Mutations in a minibinder against STN1

The target is the CST complex subunit STN1, from Pentapetalae.

Target sequence: MDALYNTHVKLLAFDFLSLTPSSSDPTSFSRKPSPLFFSRAETLGVVTTRELKPNRFLKFTIDDGTGCIPCILWLNHLTSPYFSRRSPPDVRLIASVAARFASQIQLGVVARVRGKITAYRGSVQITQLSNIFEVFGIVIDGELEYCNFGHP

Starting binder: SEEDARRLREARRLAEEGSPEAMFRVLVLMARAAADYFSLLGRYRAVRRRLRETSSPEEAERLRREAASLRRRIRAIKRLGLTIYRIYDEALRR

Predicted complex (target, then binder):
Amino acid sequence: MDALYNTHVKLLAFDFLSLTPSSSDPTSFSRKPSPLFFSRAETLGVVTTRELKPNRFLKFTIDDGTGCIPCILWLNHLTSPYFSRRSPPDVRLIASVAARFASQIQLGVVARVRGKITAYRGSVQITQLSNIFEVFGIVIDGELEYCNFGHP
Amino acid sequence: SEEDARRLREARRLAEEGSPEAMFRVLVLMARAAADYFSLLGRYRAVRRRLRETSSPEEAERLRREAASLRRRIRAIKRLGLTIYRIYDEALRR
Repeated sequence: MDALYNTHVKLLAFDFLSLTPSSSDPTSFSRKPSPLFFSRAETLGVVTTRELKPNRFLKFTIDDGTGCIPCILWLNHLTSPYFSRRSPPDVRLIASVAARFASQIQLGVVARVRGKITAYRGSVQITQLSNIFEVFGIVIDGELEYCNFGHP
Repeated sequence: SEEDARRLREARRLAEEGSPEAMFRVLVLMARAAADYFSLLGRYRAVRRRLRETSSPEEAERLRREAASLRRRIRAIKRLGLTIYRIYDEALRR
């Protein structure tokens, strides 16, 4: 596991869209000709498409001026087999927090998005899996950006 | 804070155990931190709104101090949540 594996690498969409998976570790990606591999990305841009399927997912794109990065936030906690045997109040808490993050992601807002890089049908996207804390990097309000003091 | 330190210790213990239930408990700790974040954010935004509306220099100074305190707490809860996430993610990859 290299030093960048757990780091959210800041990328322009132009570079993100050219990422290719490692042949030895499909969860790692690189941009040719760089020898560096990473599994997570951070992007900052404007939300330009939005498709919400309640209790299923939120799909959206981030446009940073160099391209559009597709993103997905899973919202299926209440029906997921991964949570079927878990305490219902705890699953409801997880689901409610994910829904609160999804509500911040509206067309035209500026957002900073962090997540895992995943390959889907030959292209890459940022996936915000059931781990809702990757969504903490979404910045909807300039006042909140000021509070971060350069923290990604 | 002492509360944040206890939460972090619990997350580490659960992730070391690593059972499916323990890992789910780590997710719940992350969700609780996120809920605290949204609560603090709501309070911060209300304080900022009041600061824009007030004409009292005394109230403005008090509100500025409260906003600074909330900013520090928001940064701390974000750090806690991201650290718990990293613990969770590393444990899953083992």

Every structure here is a computed model, and whether a mutation strengthens, weakens or leaves binding unchanged was likewise judged by computation, not by experiment.

Take the starting binder as the running best. The first design carries Met30→Ile on helix 2 and Tyr85→Phe on helix 3. What should we expect of the pair?

Result: the pair is predicted to be tolerated, with no clear gain, so the starting binder remains the running best. Tyr85 lies against the target's Asn131, Phe133 and Glu134 and hydrogen-bonds to Arg40 and Glu134. Phe85 loses those hydrogen bonds but still covers Asn131 and Phe133, and Ile30 trades Phe133 for Ile132. Perhaps the retained aromatic ring makes up for the lost polar contacts.

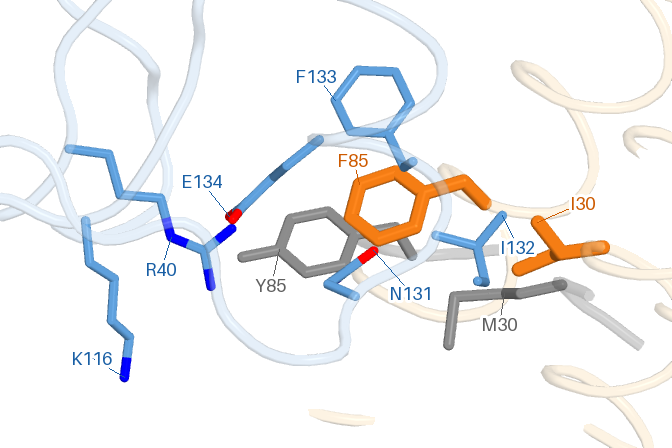
Tyr85→Phe and Met30→Ile, with the old side chains in gray, the new ones in orange and target residues including Arg40, Phe133 and Glu134 in blue. Here and below, any dashes link polar atoms that lie close in one sampled model; the description keeps to bonds found in a majority of the models.

Now Leu27→Ile on helix 2 joins Asp89→Glu near the end of helix 3. Does either change of shape or length matter?

Result: this design performs about level with the running best in silico, and is not carried forward. Leu27 touches the target's Phe83; Ile27 meets Ile94 and Phe133 instead. Asp89 has a salt bridge with Arg40, while Glu89 forms one with Arg114 and a hydrogen bond to His8. One likely reason for the even outcome is that an acid at 89 still finds a basic partner.

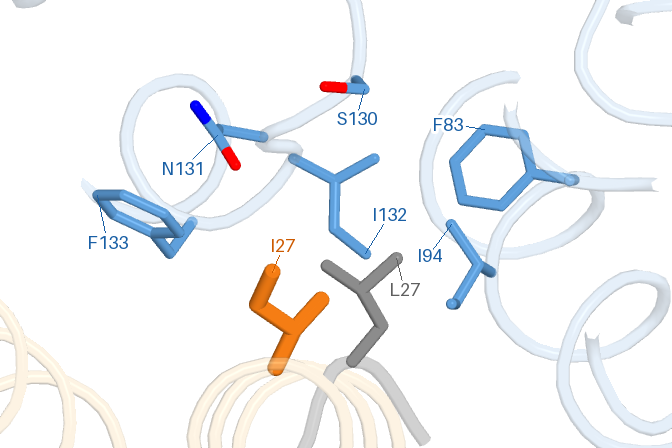
Leu27→Ile beside the target's Phe83, Ile94 and Phe133.

What if Met30→Trp and Arg32→Leu come together on helix 2?

Result: the pair is predicted to destabilize the complex severely, and the running best stands. In the starting binder, Met30 rests on the target's Phe133 and Arg32 on Leu93. The model of the variant does not place the binder reliably, so no new contacts can be read from it. The bulk of tryptophan may be hard to fit at 30, but the two mutations are not separated here.

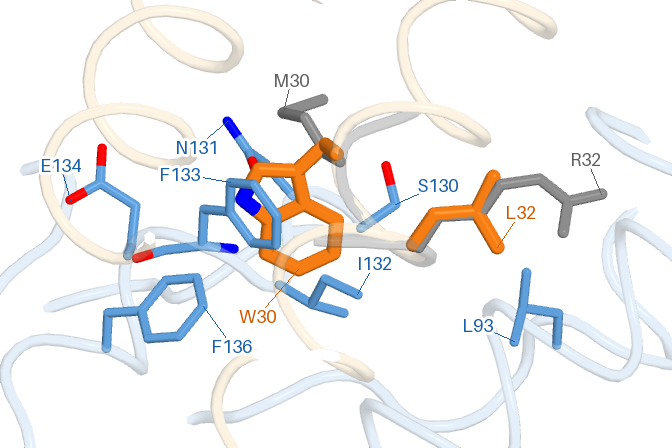
Met30→Trp and Arg32→Leu, with the variant laid onto the earlier design's pose, near the target's Leu93, Phe133 and Phe136.

Consider two changes of charge on helix 2: Glu21→Gln and Arg32→Glu. How much does the interface notice?

Result: very little, since the design is predicted to be neutral and the running best does not change. Glu21 forms a salt bridge with the target's Arg86, and Gln21 replaces it with a hydrogen bond. Glu32 nearly loses the contact Arg32 has with Leu93. A polar, uncharged side chain can still satisfy an arginine, which may be why the swap at 21 costs so little here.

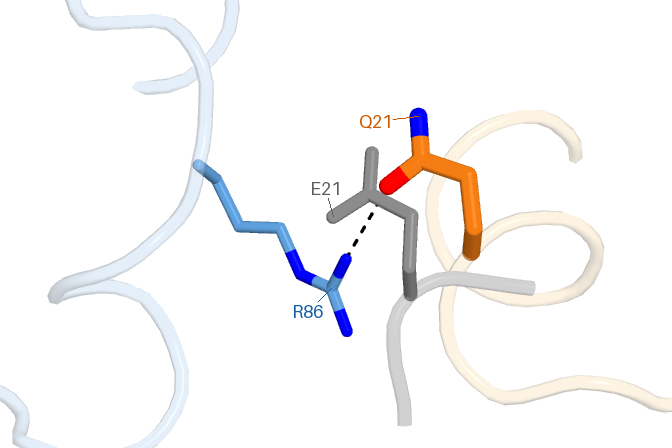
Glu21→Gln facing the target's Arg86.

Next come Val28→Glu and Met30→Tyr, again on helix 2. Where do an acid and a phenol leave the binder?

Result: this design underperforms the running best by a wide margin in silico and is dropped. Val28 sits against the target's Asp90 and Met30 against Phe133. In the variant the binder takes up a different pose: Glu28 pairs with Lys10 and Arg112 but lies near the like-charged Glu42, while Tyr30 reaches Cys147 and Phe149. Repulsion between Glu28 and Asp90 could disfavor the original pose, though Tyr30 may contribute as well.

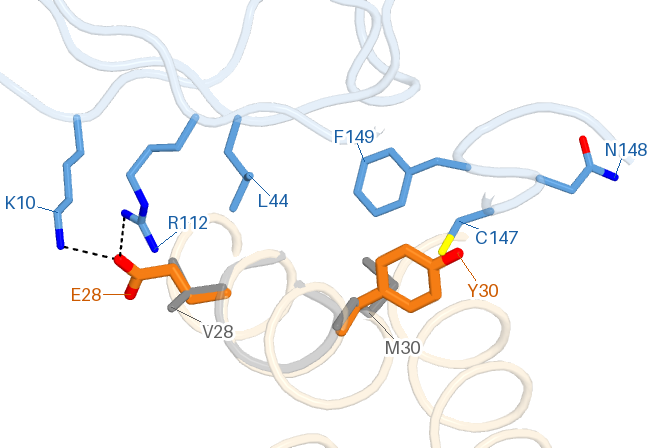
Val28→Glu and Met30→Tyr, with the old binder laid onto the new pose, near the target's Lys10, Arg112, Cys147 and Phe149.

Ala35→Ile and Arg48→Met both add hydrophobic character to helix 2. Do they pay their way?

Result: the pair is expected neither to help nor to hurt, and the starting binder is kept. Ala35 only grazes the target's Leu93 and Val97, whereas Ile35 settles against both. Arg48 has a salt bridge with Glu143, and Met48 has no lasting contact. The gain at one position may offset the loss at the other.

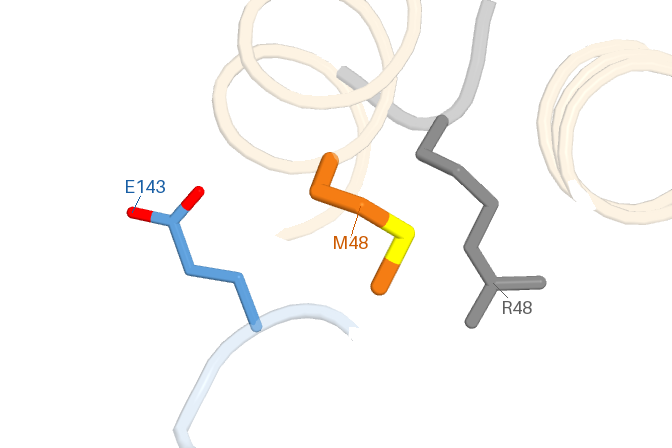
Arg48→Met near the target's Glu143.

What becomes of helix 2 with Glu21→Arg and Arg32→Asn?

Result: the design is predicted to be strongly damaging, and nothing is carried forward. Glu21 is the salt-bridge partner of the target's Arg86, and Arg32 touches Leu93. The variant has no dependable modelled placement, so its contacts are unknown. An arginine at 21 would put like charge near Arg86, a plausible cause, but Asn32 cannot be ruled out.

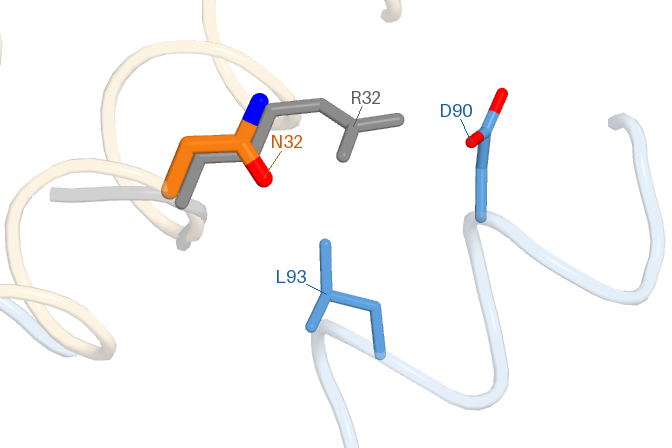
Arg32→Asn, with the variant laid onto the earlier design's pose, near the target's Asp90 and Leu93.

Two more helix 2 positions: Tyr37→Glu and Arg52→Tyr. Does the target register them?

Result: hardly, as the design is predicted to be tolerated and the running best stays. None of these side chains, old or new, keeps a steady contact with the target, which fits the flat outcome. Small shifts occur elsewhere: the binder's Phe38 gains the target's Val97, and Tyr85 loses its hydrogen bond to Arg40.

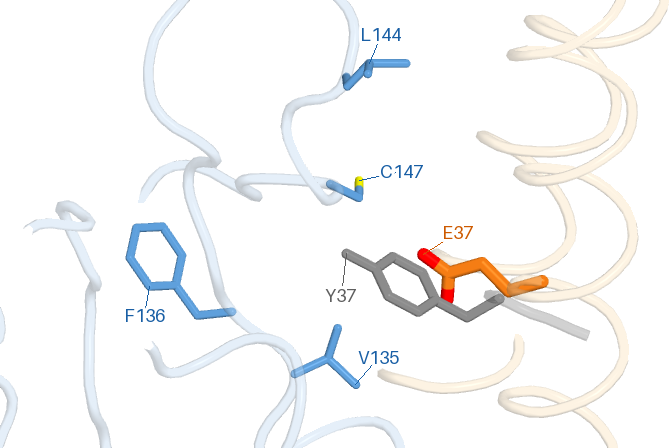
Tyr37→Glu near the target's Val135, Phe136 and Leu144.

Phe24→Arg on helix 2 is paired with Asp89→Gln on helix 3. What does the trade of ring for charge do?

Result: the pair is predicted to destabilize the complex, so the starting binder holds its place. Phe24 covers the target's Phe83, Arg86, Asp90, Val91 and Ile94. Arg24 keeps only Arg86, a residue of its own charge, and the pose shifts. Gln89 loses the salt bridge to Arg40. Lost hydrophobic cover at 24 is a likely cause, with an unknown share due to 89.

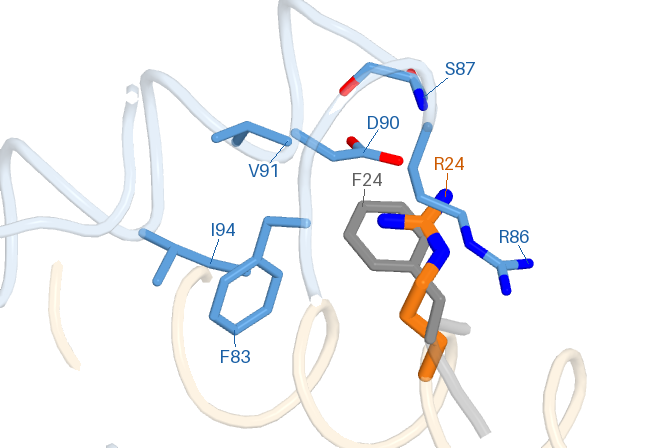
Phe24→Arg among the target's Phe83, Arg86, Asp90 and Ile94.

Would a gentler change at the same place fare differently? Here Phe24→Leu comes with Leu41→Met, both on helix 2.

Result: this design also underperforms the running best in silico and is set aside. Leu24 still meets the target's Phe83 and Arg86 but no longer reaches Asp90, Val91 or Ile94. Met41 gains contact with Glu143 and Leu144. The smaller, non-aromatic side chain at 24 probably leaves part of the surface uncovered, though the pair is not split.

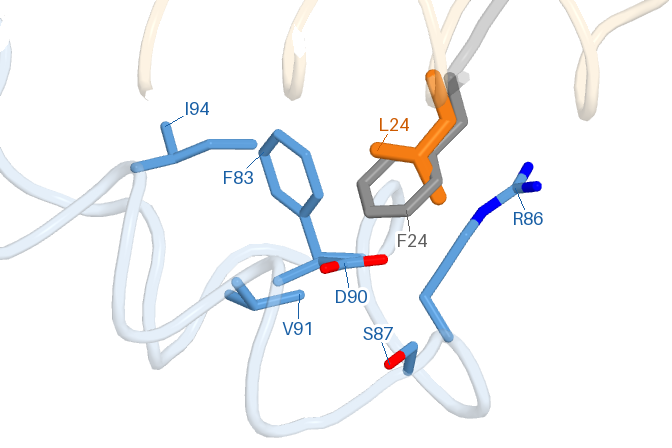
Phe24→Leu among the target's Phe83, Arg86, Val91 and Ile94.

Now two large aromatics: Ala33→Phe on helix 2 and Lys78→Trp on helix 3. Does more ring mean more binding?

Result: not by this prediction, which finds the design equivalent to the running best, and the latter is retained. Trp78 lies on the target's Phe136 and Phe149, where Lys78 only brushed Phe136. Phe33 finds no steady contact, and the binder's Tyr44 lets go of Cys147. The contacts do not fully explain why Trp78 brings no net gain.

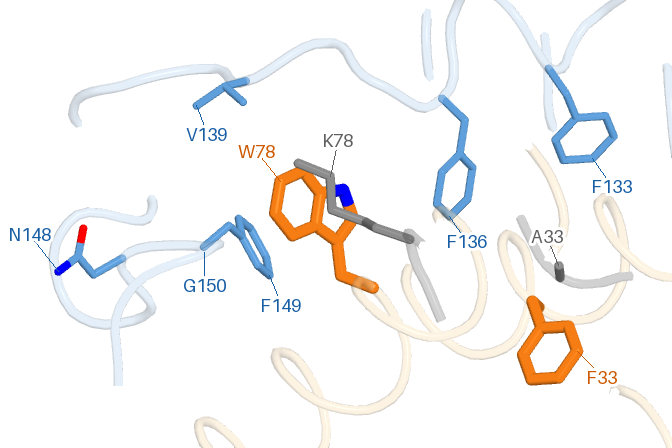
Lys78→Trp and Ala33→Phe near the target's Phe136 and Phe149.

Glu21→Ile removes a charge from helix 2, and Asp89→His removes one from helix 3. Can the complex spare both?

Result: it is predicted to, with binding essentially unchanged and the starting binder still the reference. Ile21 only skims the target's Arg86, so that salt bridge is gone. His89 exchanges the salt bridge with Arg40 for a hydrogen bond to Glu134. It seems that neither salt bridge is indispensable in this setting.

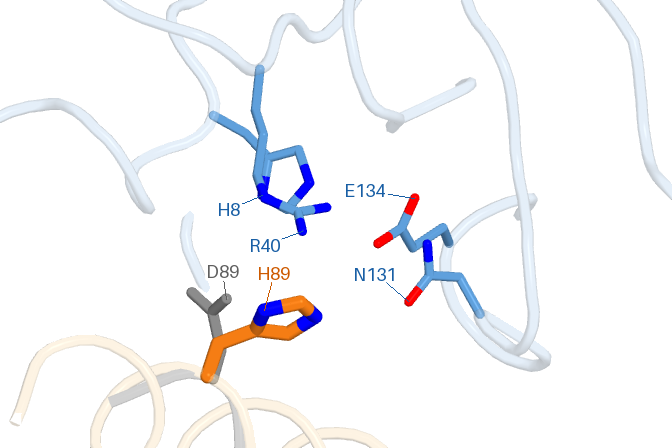
Asp89→His, with the old binder laid onto the new pose, near the target's His8, Arg40 and Glu134.

On helix 3, Leu82→Trp is joined by Tyr88→Thr. What might a larger ring at one position and a smaller side chain at the other do?

Result: the pair is predicted to stabilize the complex, and both mutations enter the running best. Leu82 barely reaches the target's Arg114. Trp82 spreads over His8, Arg114, Phe136 and Gly137, and its side chain hydrogen-bonds to the backbone of Phe136. Tyr88 has only a faint contact with Asn131, and Thr88 has none that lasts. The broad aromatic surface of Trp82 is the likelier source of the gain, but no variant isolates it.

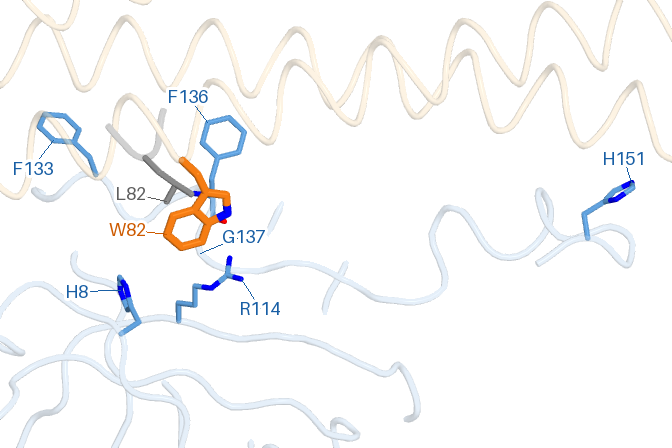
Leu82→Trp among the target's His8, Arg114, Phe136 and Gly137.

On this new background, Tyr85→Phe and Asp89→His, each seen before with another partner, now appear together. Do they behave as they did?

Result: here the design outperforms the running best in silico, and both mutations are kept. Phe85 gives up hydrogen bonds to the target's Arg40 and Glu134 but lies against His8, Arg40, Phe133 and Glu134. His89 gives up the salt bridge with Arg40, touches Asn6 and Phe133, and hydrogen-bonds to Asn6 through its backbone. Closer packing may outweigh the lost polar links; how the credit divides is unknown.

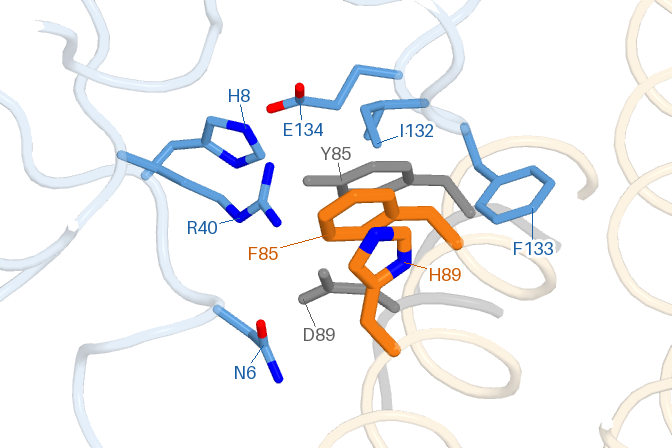
Tyr85→Phe and Asp89→His near the target's Asn6, His8, Arg40 and Phe133.

Ala34→Asp on helix 2 and Leu92→Glu on helix 3 each introduce an acid. How does the updated binder take them?

Result: badly, as the pair is expected to hurt binding and is not adopted. Ala34 fits against the target's Val97 and Phe136; Asp34 touches Val97 and Phe101 instead. Leu92 had little contact to lose. The pose shifts, and the binder's Val26 and Leu27 come away from Phe133. A charge placed among hydrophobic residues is a reasonable explanation, most directly at 34.

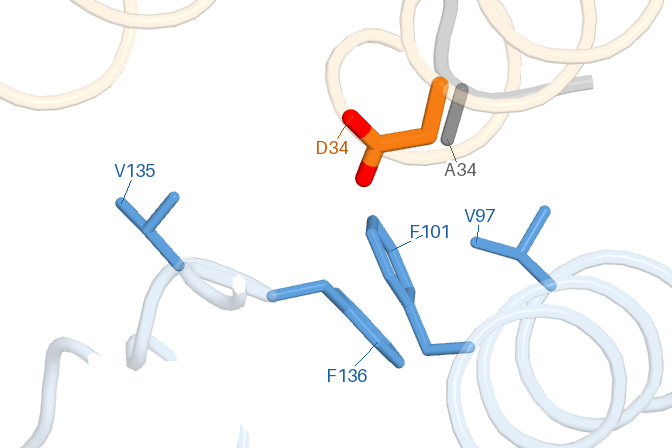
Ala34→Asp near the target's Val97, Phe101 and Phe136.

What follows from Phe38→Tyr on helix 2 with Arg71→Ala on helix 3?

Result: the design is predicted to be severely damaging, and the running best is unchanged. Tyr38 keeps the target's Arg100 and Phe101 but loses Gln104, while Ala71 loses Arg71's contact with Leu144. Several neighbors also loosen, among them the binder's Met23, which leaves Phe133. These losses point the right way but do not explain so large a drop.

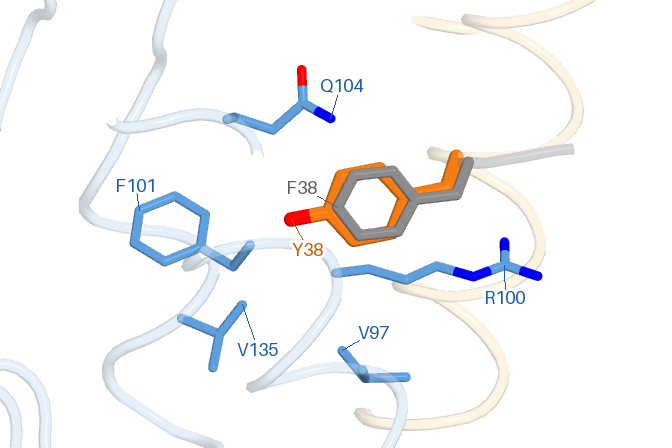
Phe38→Tyr near the target's Arg100, Phe101 and Gln104.

Pro20→Val and Leu41→Ala alter the start and the middle of helix 2. Is either position free to change?

Result: together they are predicted to destabilize the complex, and they are left out. Val20 touches the target's Arg86 as lightly as Pro20 did. Ala41 loses Leu41's contact with Glu143 and just reaches Leu144. The smaller side chain at 41 may leave a gap, but the pairing keeps this uncertain.

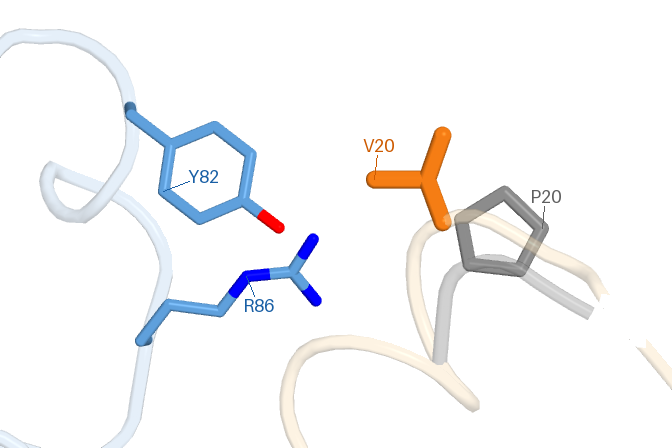
Pro20→Val near the target's Tyr82 and Arg86.

Glu21→Gln returns, this time beside Val28→Tyr on helix 2. Does the new partner change the answer?

Result: it may, since this design underperforms the running best in silico and is rejected. Gln21 barely meets the target's Arg86, with no hydrogen bond this time. Tyr28 holds Asp90 and adds Leu93, yet the binder's Arg32 loses its salt bridge with Asp90 and Met23 leaves Phe133. Tyrosine's extra bulk may disturb its neighbors, although Gln21 could share the blame.

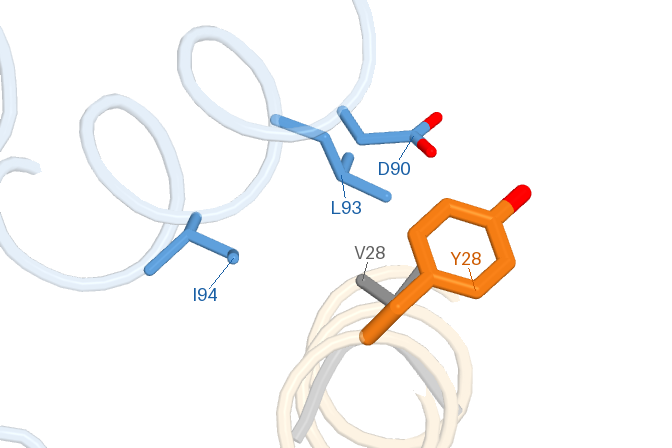
Val28→Tyr near the target's Asp90, Leu93 and Ile94.

The overall best is therefore the starting binder with Leu82→Trp, Tyr85→Phe, Tyr88→Thr and Asp89→His, and it is predicted to bind better than the start.

Final binder: SEEDARRLREARRLAEEGSPEAMFRVLVLMARAAADYFSLLGRYRAVRRRLRETSSPEEAERLRREAASLRRRIRAIKRLGWTIFRITHEALRR

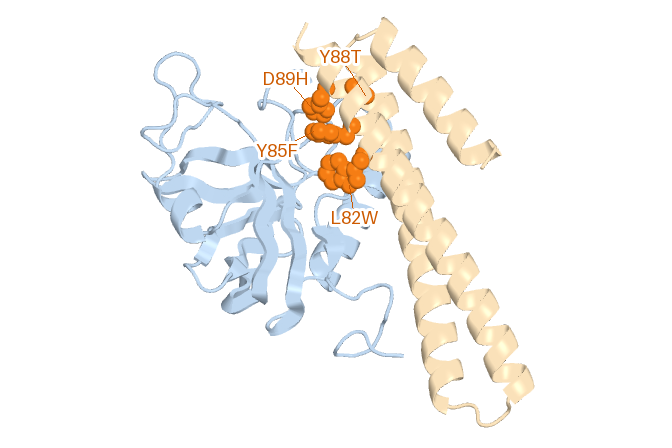
The whole final complex, with the target in pale blue, the binder in pale orange and the side chains that differ from the start as orange spheres.

What, then, does this target want from a binder? The predictions favor a largely hydrophobic helix 2. Position 24 calls for phenylalanine over the target's Phe83, Val91 and Ile94, since designs with leucine or arginine there both do worse. Phenylalanine also looks best kept at 38, against Arg100 and Phe101, and a small, uncharged alanine at 34, though each was tested only once and in a pair. Valine suits 28 better than glutamate or tyrosine, and 30 accepts isoleucine, while the designs with tryptophan or tyrosine there fail badly. Leucine at 41 is worth keeping, with the same caution about pairs. At 21, facing Arg86, glutamate is a sound choice; glutamine and isoleucine can be tolerated, but arginine is best avoided. On helix 3, the predictions favor broad aromatic cover: tryptophan at 82 over His8 and Phe136, and phenylalanine at 85 against Phe133, with histidine at 89 beside Asn6. Above all, avoid placing acids near Asp90 or in the hydrophobic patch around Val97 and Phe136, and do not assume that a new contact, even a large aromatic one, will improve predicted binding.